The target is the H/ACA RNA-protein complex component Gar1.

Target sequence: MRRVGTVVRTAQGLAVLRADESDESHDTDDPDDRYRDEIGTPVLDDSLEEVGRVVDVFGPVDRPFLAVTPDDDVHLPSLVGGTLYAR

Starting nanobody (numbered sequentially along the chain): QVQLVESGGALVQPGGSLRLSCAASGFTSSYLSMSWYRQAPGKEREWVAAINRGGGLTSYEDSVKGRFTISRDDARNTVYLQMNSLKPEDTAVYYCARWVLEGGEPALYWGQGTQVTVSS

Predicted starting complex, target first:
């Protein structure tokens, strides 16, 4: 179980996460490869319930944002401020 | 001046095919991914597909996997959505979109959309 990021807002039916700064992330590394595997990844809340999946990575190369499309029964505004995880 | 212009929407019969195009101009961006969304009548706009800056990584919503293909031509700043095996439930206005930062805050920028209608 790994942290993906924290939901900072919603936009157009998506949760927008700010990716965590990790010790393994550097500006001079290949940032596209760092987050490439996140697209399509299911994400979980603190209760280990699947809430959606990552569909886009955007923003600054050194600390991007991630867009998550919620699963059908998820109350999207309740995710704001929470941390999402990936297996 | 930034612009996204979708084209290629049409009326097609079920089982038909259609290719949408999205021409982008005026972006000076650290964002290089492009995406397609659609909005069916009476529904909220939903994500359909995305493609990364190099074109090597694509993603699709479940109902279109195997039928739709997103691609890009960076020399022309254009993104395509090839839609095959179209169904009536694919009827929607299709928008291309990209994320921008407005004052450091993420915002999704859209074109005006192109209408796709799948009906006999």

All structures and effects on binding described here are computed rather than measured, and reflect how a structure prediction model judges the interface.

## Variant 1

Replacing the binder's S with D at position 35, N with R at position 52 and G with V at position 104 is predicted to be deleterious. Originally, binder S35 and G104 only graze target D56 and F65, respectively, and N52 has no stable partner. The variant cannot be placed reliably on the target. An aspartate near target D56 could be repelled, but this replacement is not tested alone.

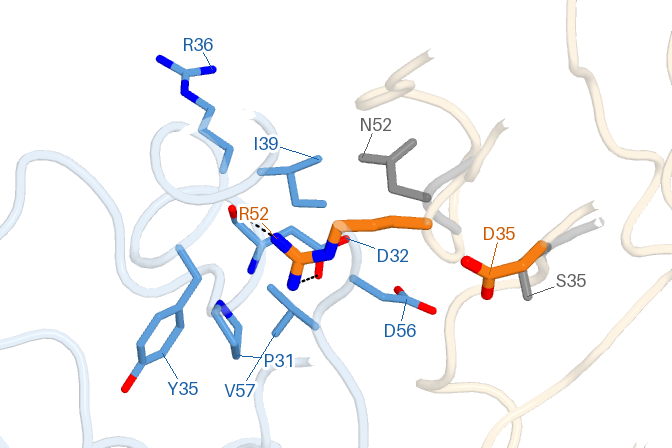
N to R at position 52 and S to D at position 35, with old side chains gray, new ones orange and target residues, including D32, R36 and D56, blue. These views use one predicted model apiece and draw its polar contacts as dashes; the discussion ignores those that don't recur across predictions.

## Variant 2

With S to L at position 30 and S to H at position 35, the nanobody is predicted to bind worse than the starting design. Binder S30 has no consistent contact to lose, and histidine may be too bulky beside target D56. The binding mode is uncertain, so the cause remains open.

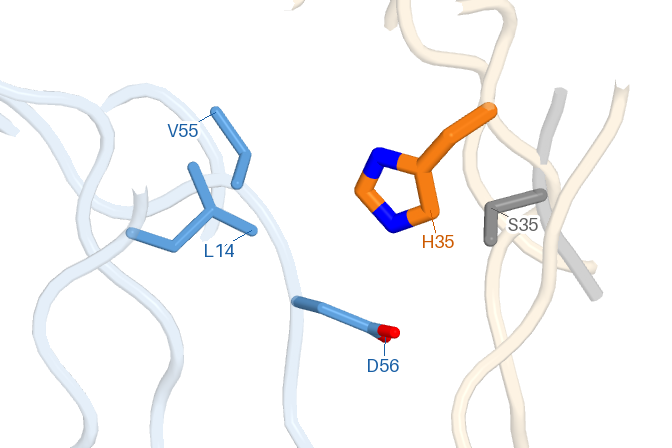
S to H at position 35, with target L14, V55 and D56.

## Variant 3

S to L at position 59 and L to N at position 108 make the modelled interface deteriorate. In the starting design, which is retained, binder S59 rests against target I39 and binder L108 against target Q12. No dependable pose shows what becomes of either contact.

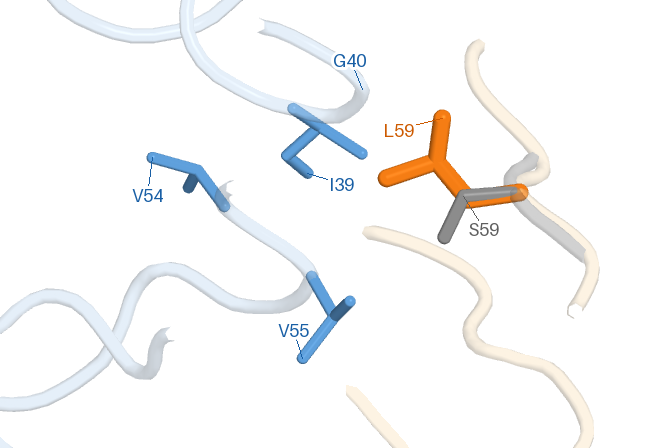
S to L at position 59, overlaid on the earlier design's pose, with target I39, G40 and V55.

## Variant 4

The modelled interface improves with L to R at position 57 and E to W at position 105. The arginine keeps leucine's packing against target R36, extends it to D37 and I39, and forms a salt bridge with D37. The tryptophan lies against target R9, which glutamate only brushed. Binder S59 also gains a hydrogen bond to the target V55 backbone. Either replacement could be responsible, and both are carried forward in the best design so far.

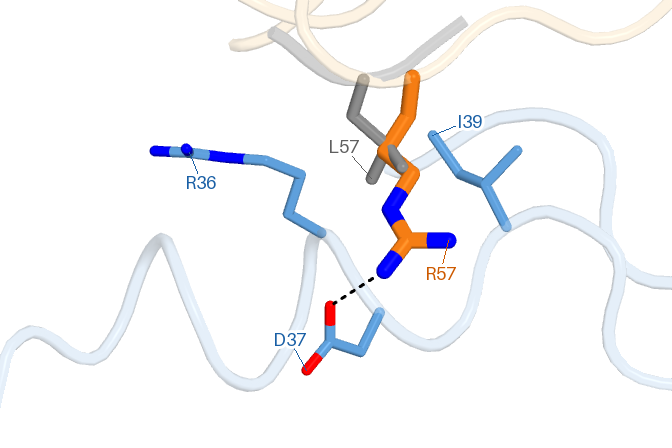
L to R at position 57, with target R36, D37 and I39.

## Variant 5

Adding G to N at position 56 and S to G at position 59 to variant 4 is predicted to be deleterious. The asparagine finds no steady partner, while the glycine gives up serine's packing and hydrogen bond with target V55. Binder R57 also loses its packing against target I39, so the losses appear to outweigh any gain.

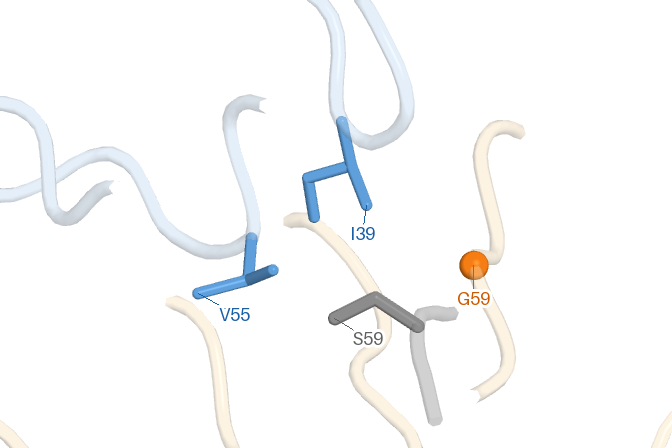
S to G at position 59, with target I39 and V55.

## Variant 6

A variant with L to N at position 101 and G to S at position 104 is predicted to bind far worse than variant 4. Binder L101 had covered target P60 and F65, with G104 at the edge of F65. The new complex is poorly defined, but a polar amide is plausibly a bad substitute for leucine on this nonpolar patch.

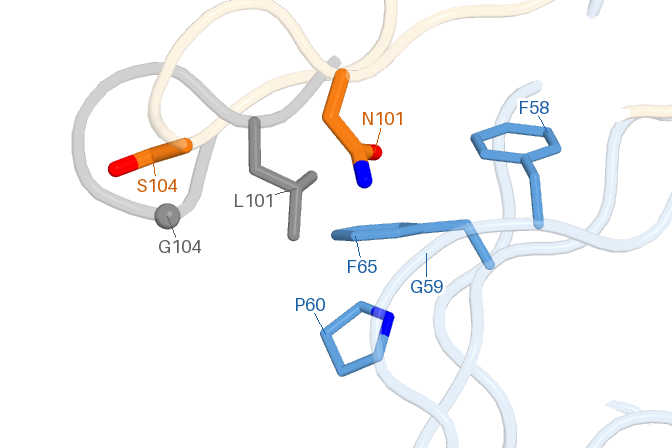
L to N at position 101 and G to S at position 104, with target F58, P60 and F65.

## Variant 7

Combining G to N at position 56, S to G at position 59 and W to E at position 105 makes the modelled interface deteriorate relative to variant 4. Binder N56 now hydrogen bonds to target D37, and E105 forms a salt bridge with target R9. These gains apparently do not offset the loss of tryptophan packing and of the hydrogen bonds from binder S59 to target V55 and binder P106 to target R9.

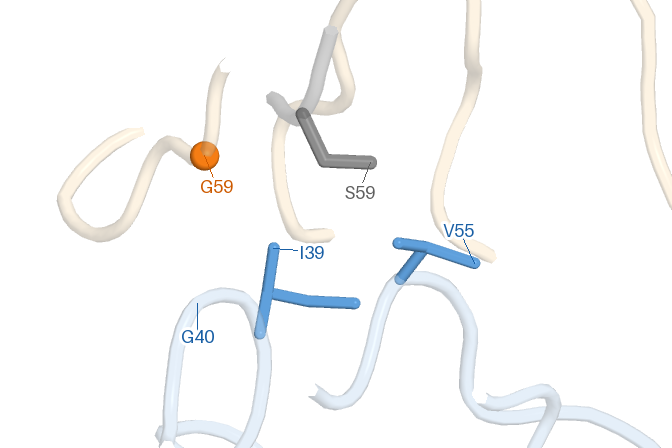
S to G at position 59, with target I39, G40 and V55.

## Variant 8

G to N at position 56, R to G at position 57 and W to E at position 105 are together predicted to be deleterious. Binder N56 settles against target R36, but the salt bridge to target D37 disappears and E105 hardly reaches target R9. Variant 4 remains the best design so far.

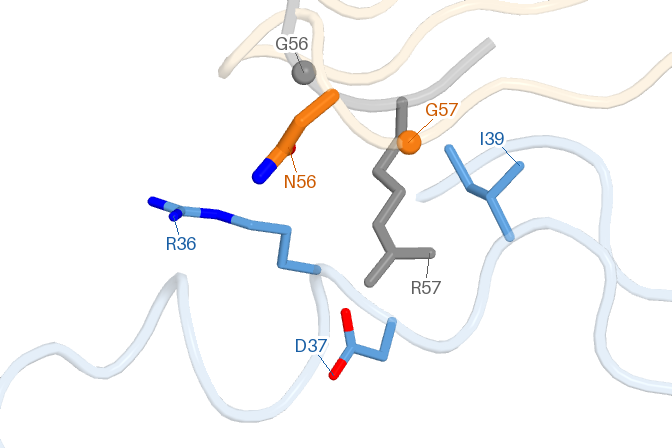
R to G at position 57 and G to N at position 56, with target R36, D37 and I39.

## Variant 9

With G to N at position 56, R to G at position 57 and S to G at position 59, the nanobody is predicted to bind far better, making this the best design so far. The glycines surrender the bonds to target D37 and V55. In exchange, binder N56 hydrogen bonds to target D33 and lies against R36. Framework W47 leaves target L14 and T69 for I39 and R53, and bonds to the V55 backbone.

Only glycine at position 57 separates this design from variant 5, yet it does not suffice in variant 8. The replacements therefore seem to cooperate, perhaps because removing both side chains lets CDR2 and W47 seat differently.

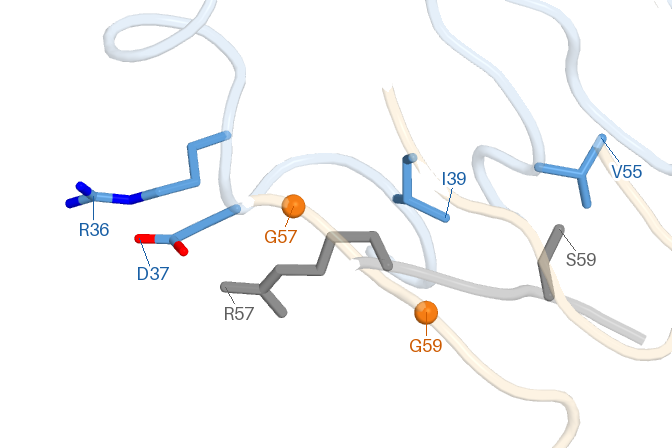
R to G at position 57 and S to G at position 59, with target R36, D37, I39 and V55.

## Variant 10

Relative to variant 9, I to L at position 51 and G to A at position 54 are predicted to be deleterious. Leucine, like isoleucine, only skims target I39, and alanine adds packing against target D32. These contacts do not explain the decline.

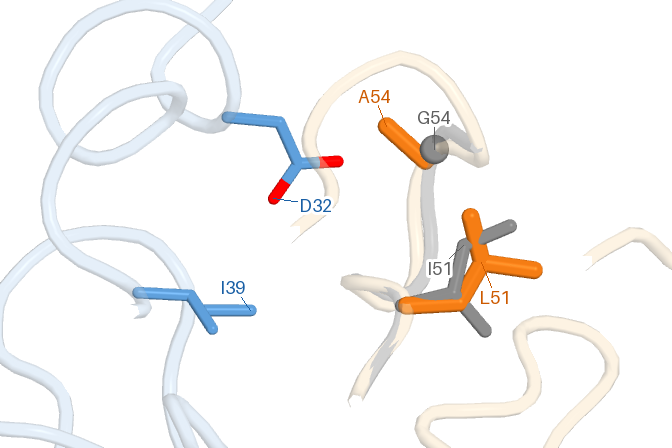
G to A at position 54 and I to L at position 51, with target D32 and I39.

## Variant 11

After N to G at position 56, W to F at position 99 and W to E at position 105, the modelled interface deteriorates sharply from variant 9. Phenylalanine meets the same largely hydrophobic target surface as tryptophan, although its smaller ring may fill it less well. Binder E105 pairs with target R9, but the hydrogen bonds from binder N56 to target D33 and binder W47 to target V55 are gone. No single replacement can be blamed.

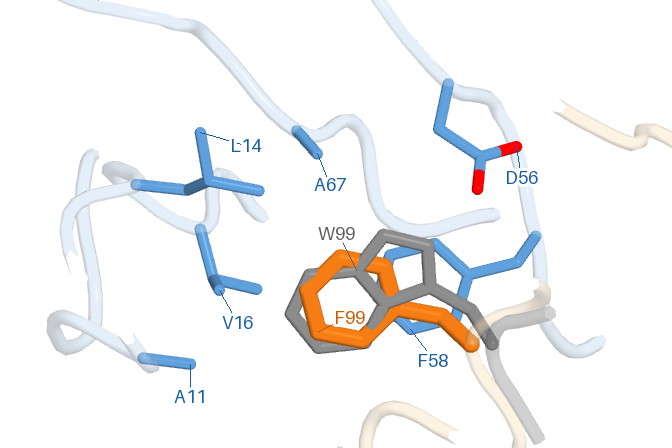
W to F at position 99, with target A11, L14, V16, D56, F58 and A67.

## Variant 12

T to S at position 58, G to A at position 104 and L to R at position 108 give a design predicted to bind far worse than variant 9. Binder position 58 stays marginal, A104 loses touch with target F65, and R108 hydrogen bonds to target Q12. Binder W99 and P106 lose packing against target L14 and V16, respectively, suggesting that polar bonding does not compensate for a loosened CDR3.

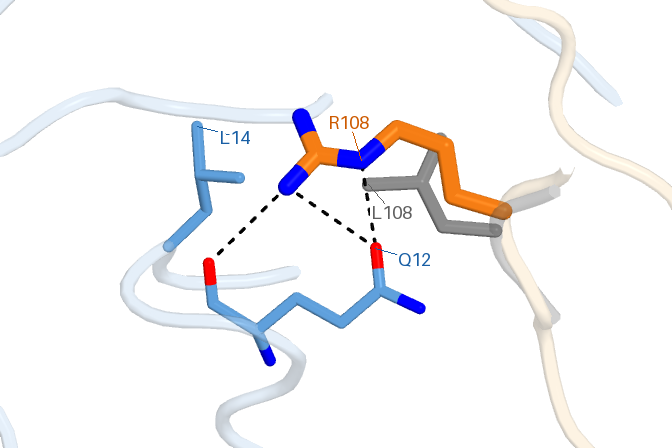
L to R at position 108, with target Q12 and L14.

## Variant 13

Reverting N to G at position 56 and G to L at position 57 in variant 9 is predicted to be strongly deleterious. Leucine reaches target D37, but asparagine's contacts with target D33 and R36 vanish. Binder G59 is still present, which supports the inference that it needs its neighbours to be useful.

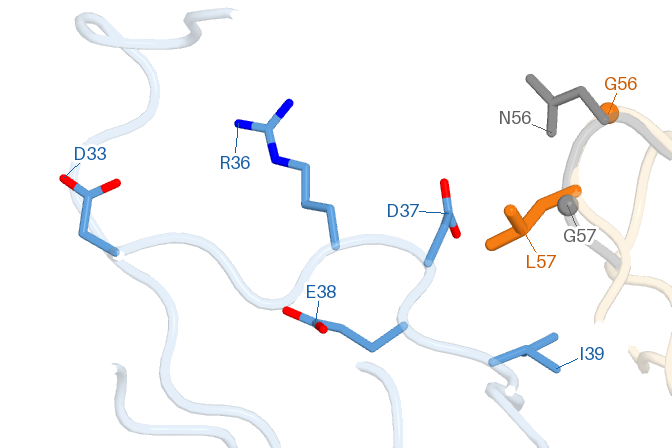
G to L at position 57 and N to G at position 56, with target D33, R36 and D37.

## Variant 14

With G to S at position 57 and G to N at position 59, the modelled interface deteriorates greatly compared with variant 9. The new side chains contact target R36 and I39, respectively. However, binder W47 and A50 lose target I39, and W47 also loses target R53. Even modest side chains here may hold the neighbouring binder surface away.

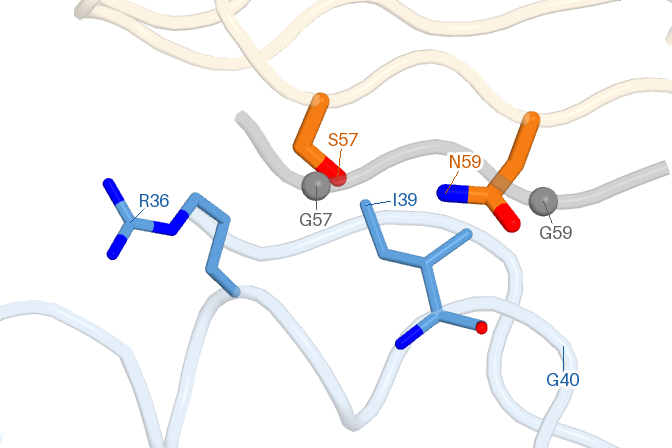
G to S at position 57 and G to N at position 59, with target R36, I39 and G40.

## Variant 15

S to R at position 33 and R to K at position 53 yield a nanobody predicted to bind far worse than variant 9. Previously, binder S33 hydrogen bonded to target D56, while binder R53 linked target D32 and the target G59 backbone. No reliable pose emerges. Arginine may crowd the serine site, and lysine may not reproduce the reach and bonding of a guanidinium group.

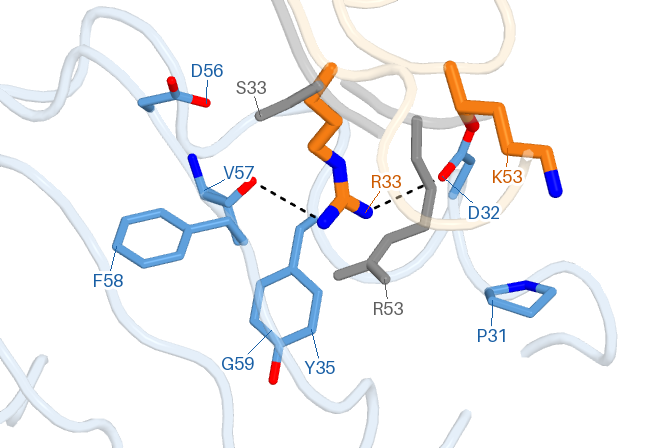
S to R at position 33 and R to K at position 53, with target D32, D56 and G59.

## Variant 16

Introducing A to V at position 50 and I to F at position 51 into variant 9 is predicted to be highly deleterious. Valine keeps alanine's contact with target I39, whereas phenylalanine has no stable partner. Farther away, binder W99 loses target L14 and binder L101 loses target P60, so the added bulk may disturb CDR3 indirectly.

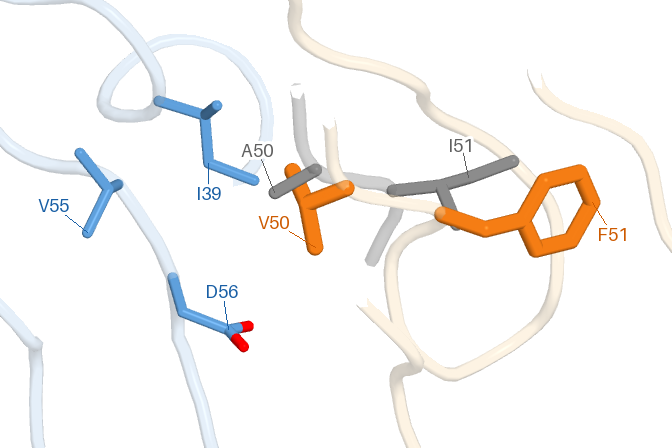
A to V at position 50 and I to F at position 51, with target I39, V55 and D56.

## Variant 17

G to N at position 54 and W to E at position 105 are predicted to be beneficial relative to variant 9, and both are kept. Asparagine packs against and hydrogen bonds to target D32, which glycine scarcely reached. Glutamate exchanges packing on target R9 for a salt bridge, while binder W99 loses target L14. An amide donor may suit the aspartate better than the alanine of variant 10, but the two replacements' contributions are not separated.

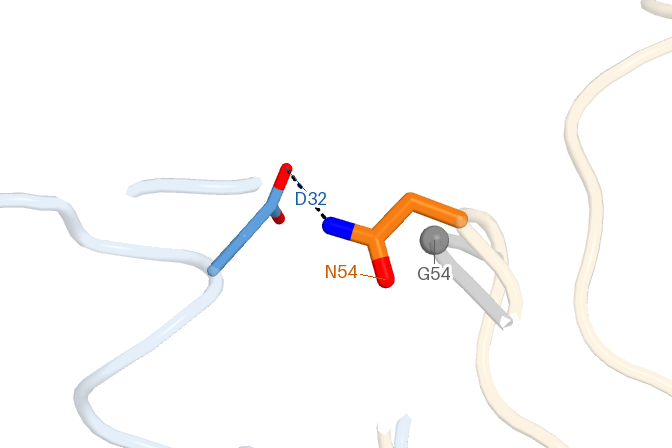
G to N at position 54, with target D32.

## Final design and target preferences

Variant 17 is the best design overall and is predicted to bind far better than the start, with a confidently modelled interface. Its net changes are N54, N56, G57 and G59, all in CDR2.

Final sequence: QVQLVESGGALVQPGGSLRLSCAASGFTSSYLSMSWYRQAPGKEREWVAAINRNGNGTGYEDSVKGRFTISRDDARNTVYLQMNSLKPEDTAVYYCARWVLEGGEPALYWGQGTQVTVSS

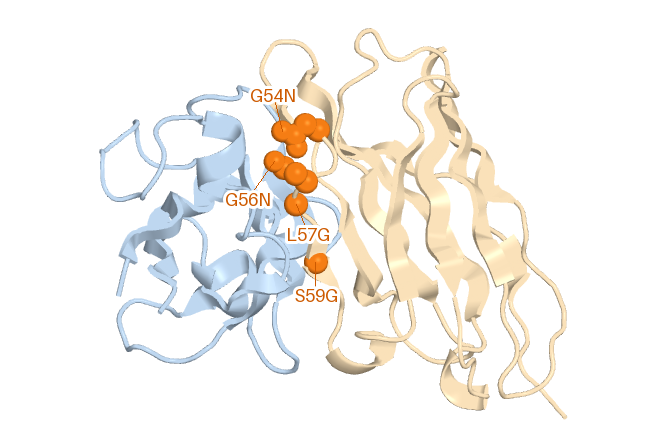
The final complex, with the target pale blue, the binder pale orange and side chains that differ from the start as orange spheres.

The predictions favor hydrogen bond donors facing the target's aspartates: binder S33 at target D56, binder R53 and N54 at target D32, and binder N56 at target D33. Alongside N56, they favor glycines at binder positions 57 and 59, apparently leaving room for W47 and A50 against target I39.

In CDR3, they favor nonpolar W99, L101 and P106 over the target surface formed by V16, F58, P60 and F65, with binder L108 and framework W110 engaging target Q12. Acidic binder residues D62 and E105 complement target R53 and R9, although tryptophan also serves at position 105.

The predictions disfavor added bulk at binder positions 33, 35, 50, 51 and 104, a smaller ring at 99 and a polar residue at 101, though each was tested only alongside other replacements. They also suggest avoiding new local contacts that come at the expense of packing elsewhere.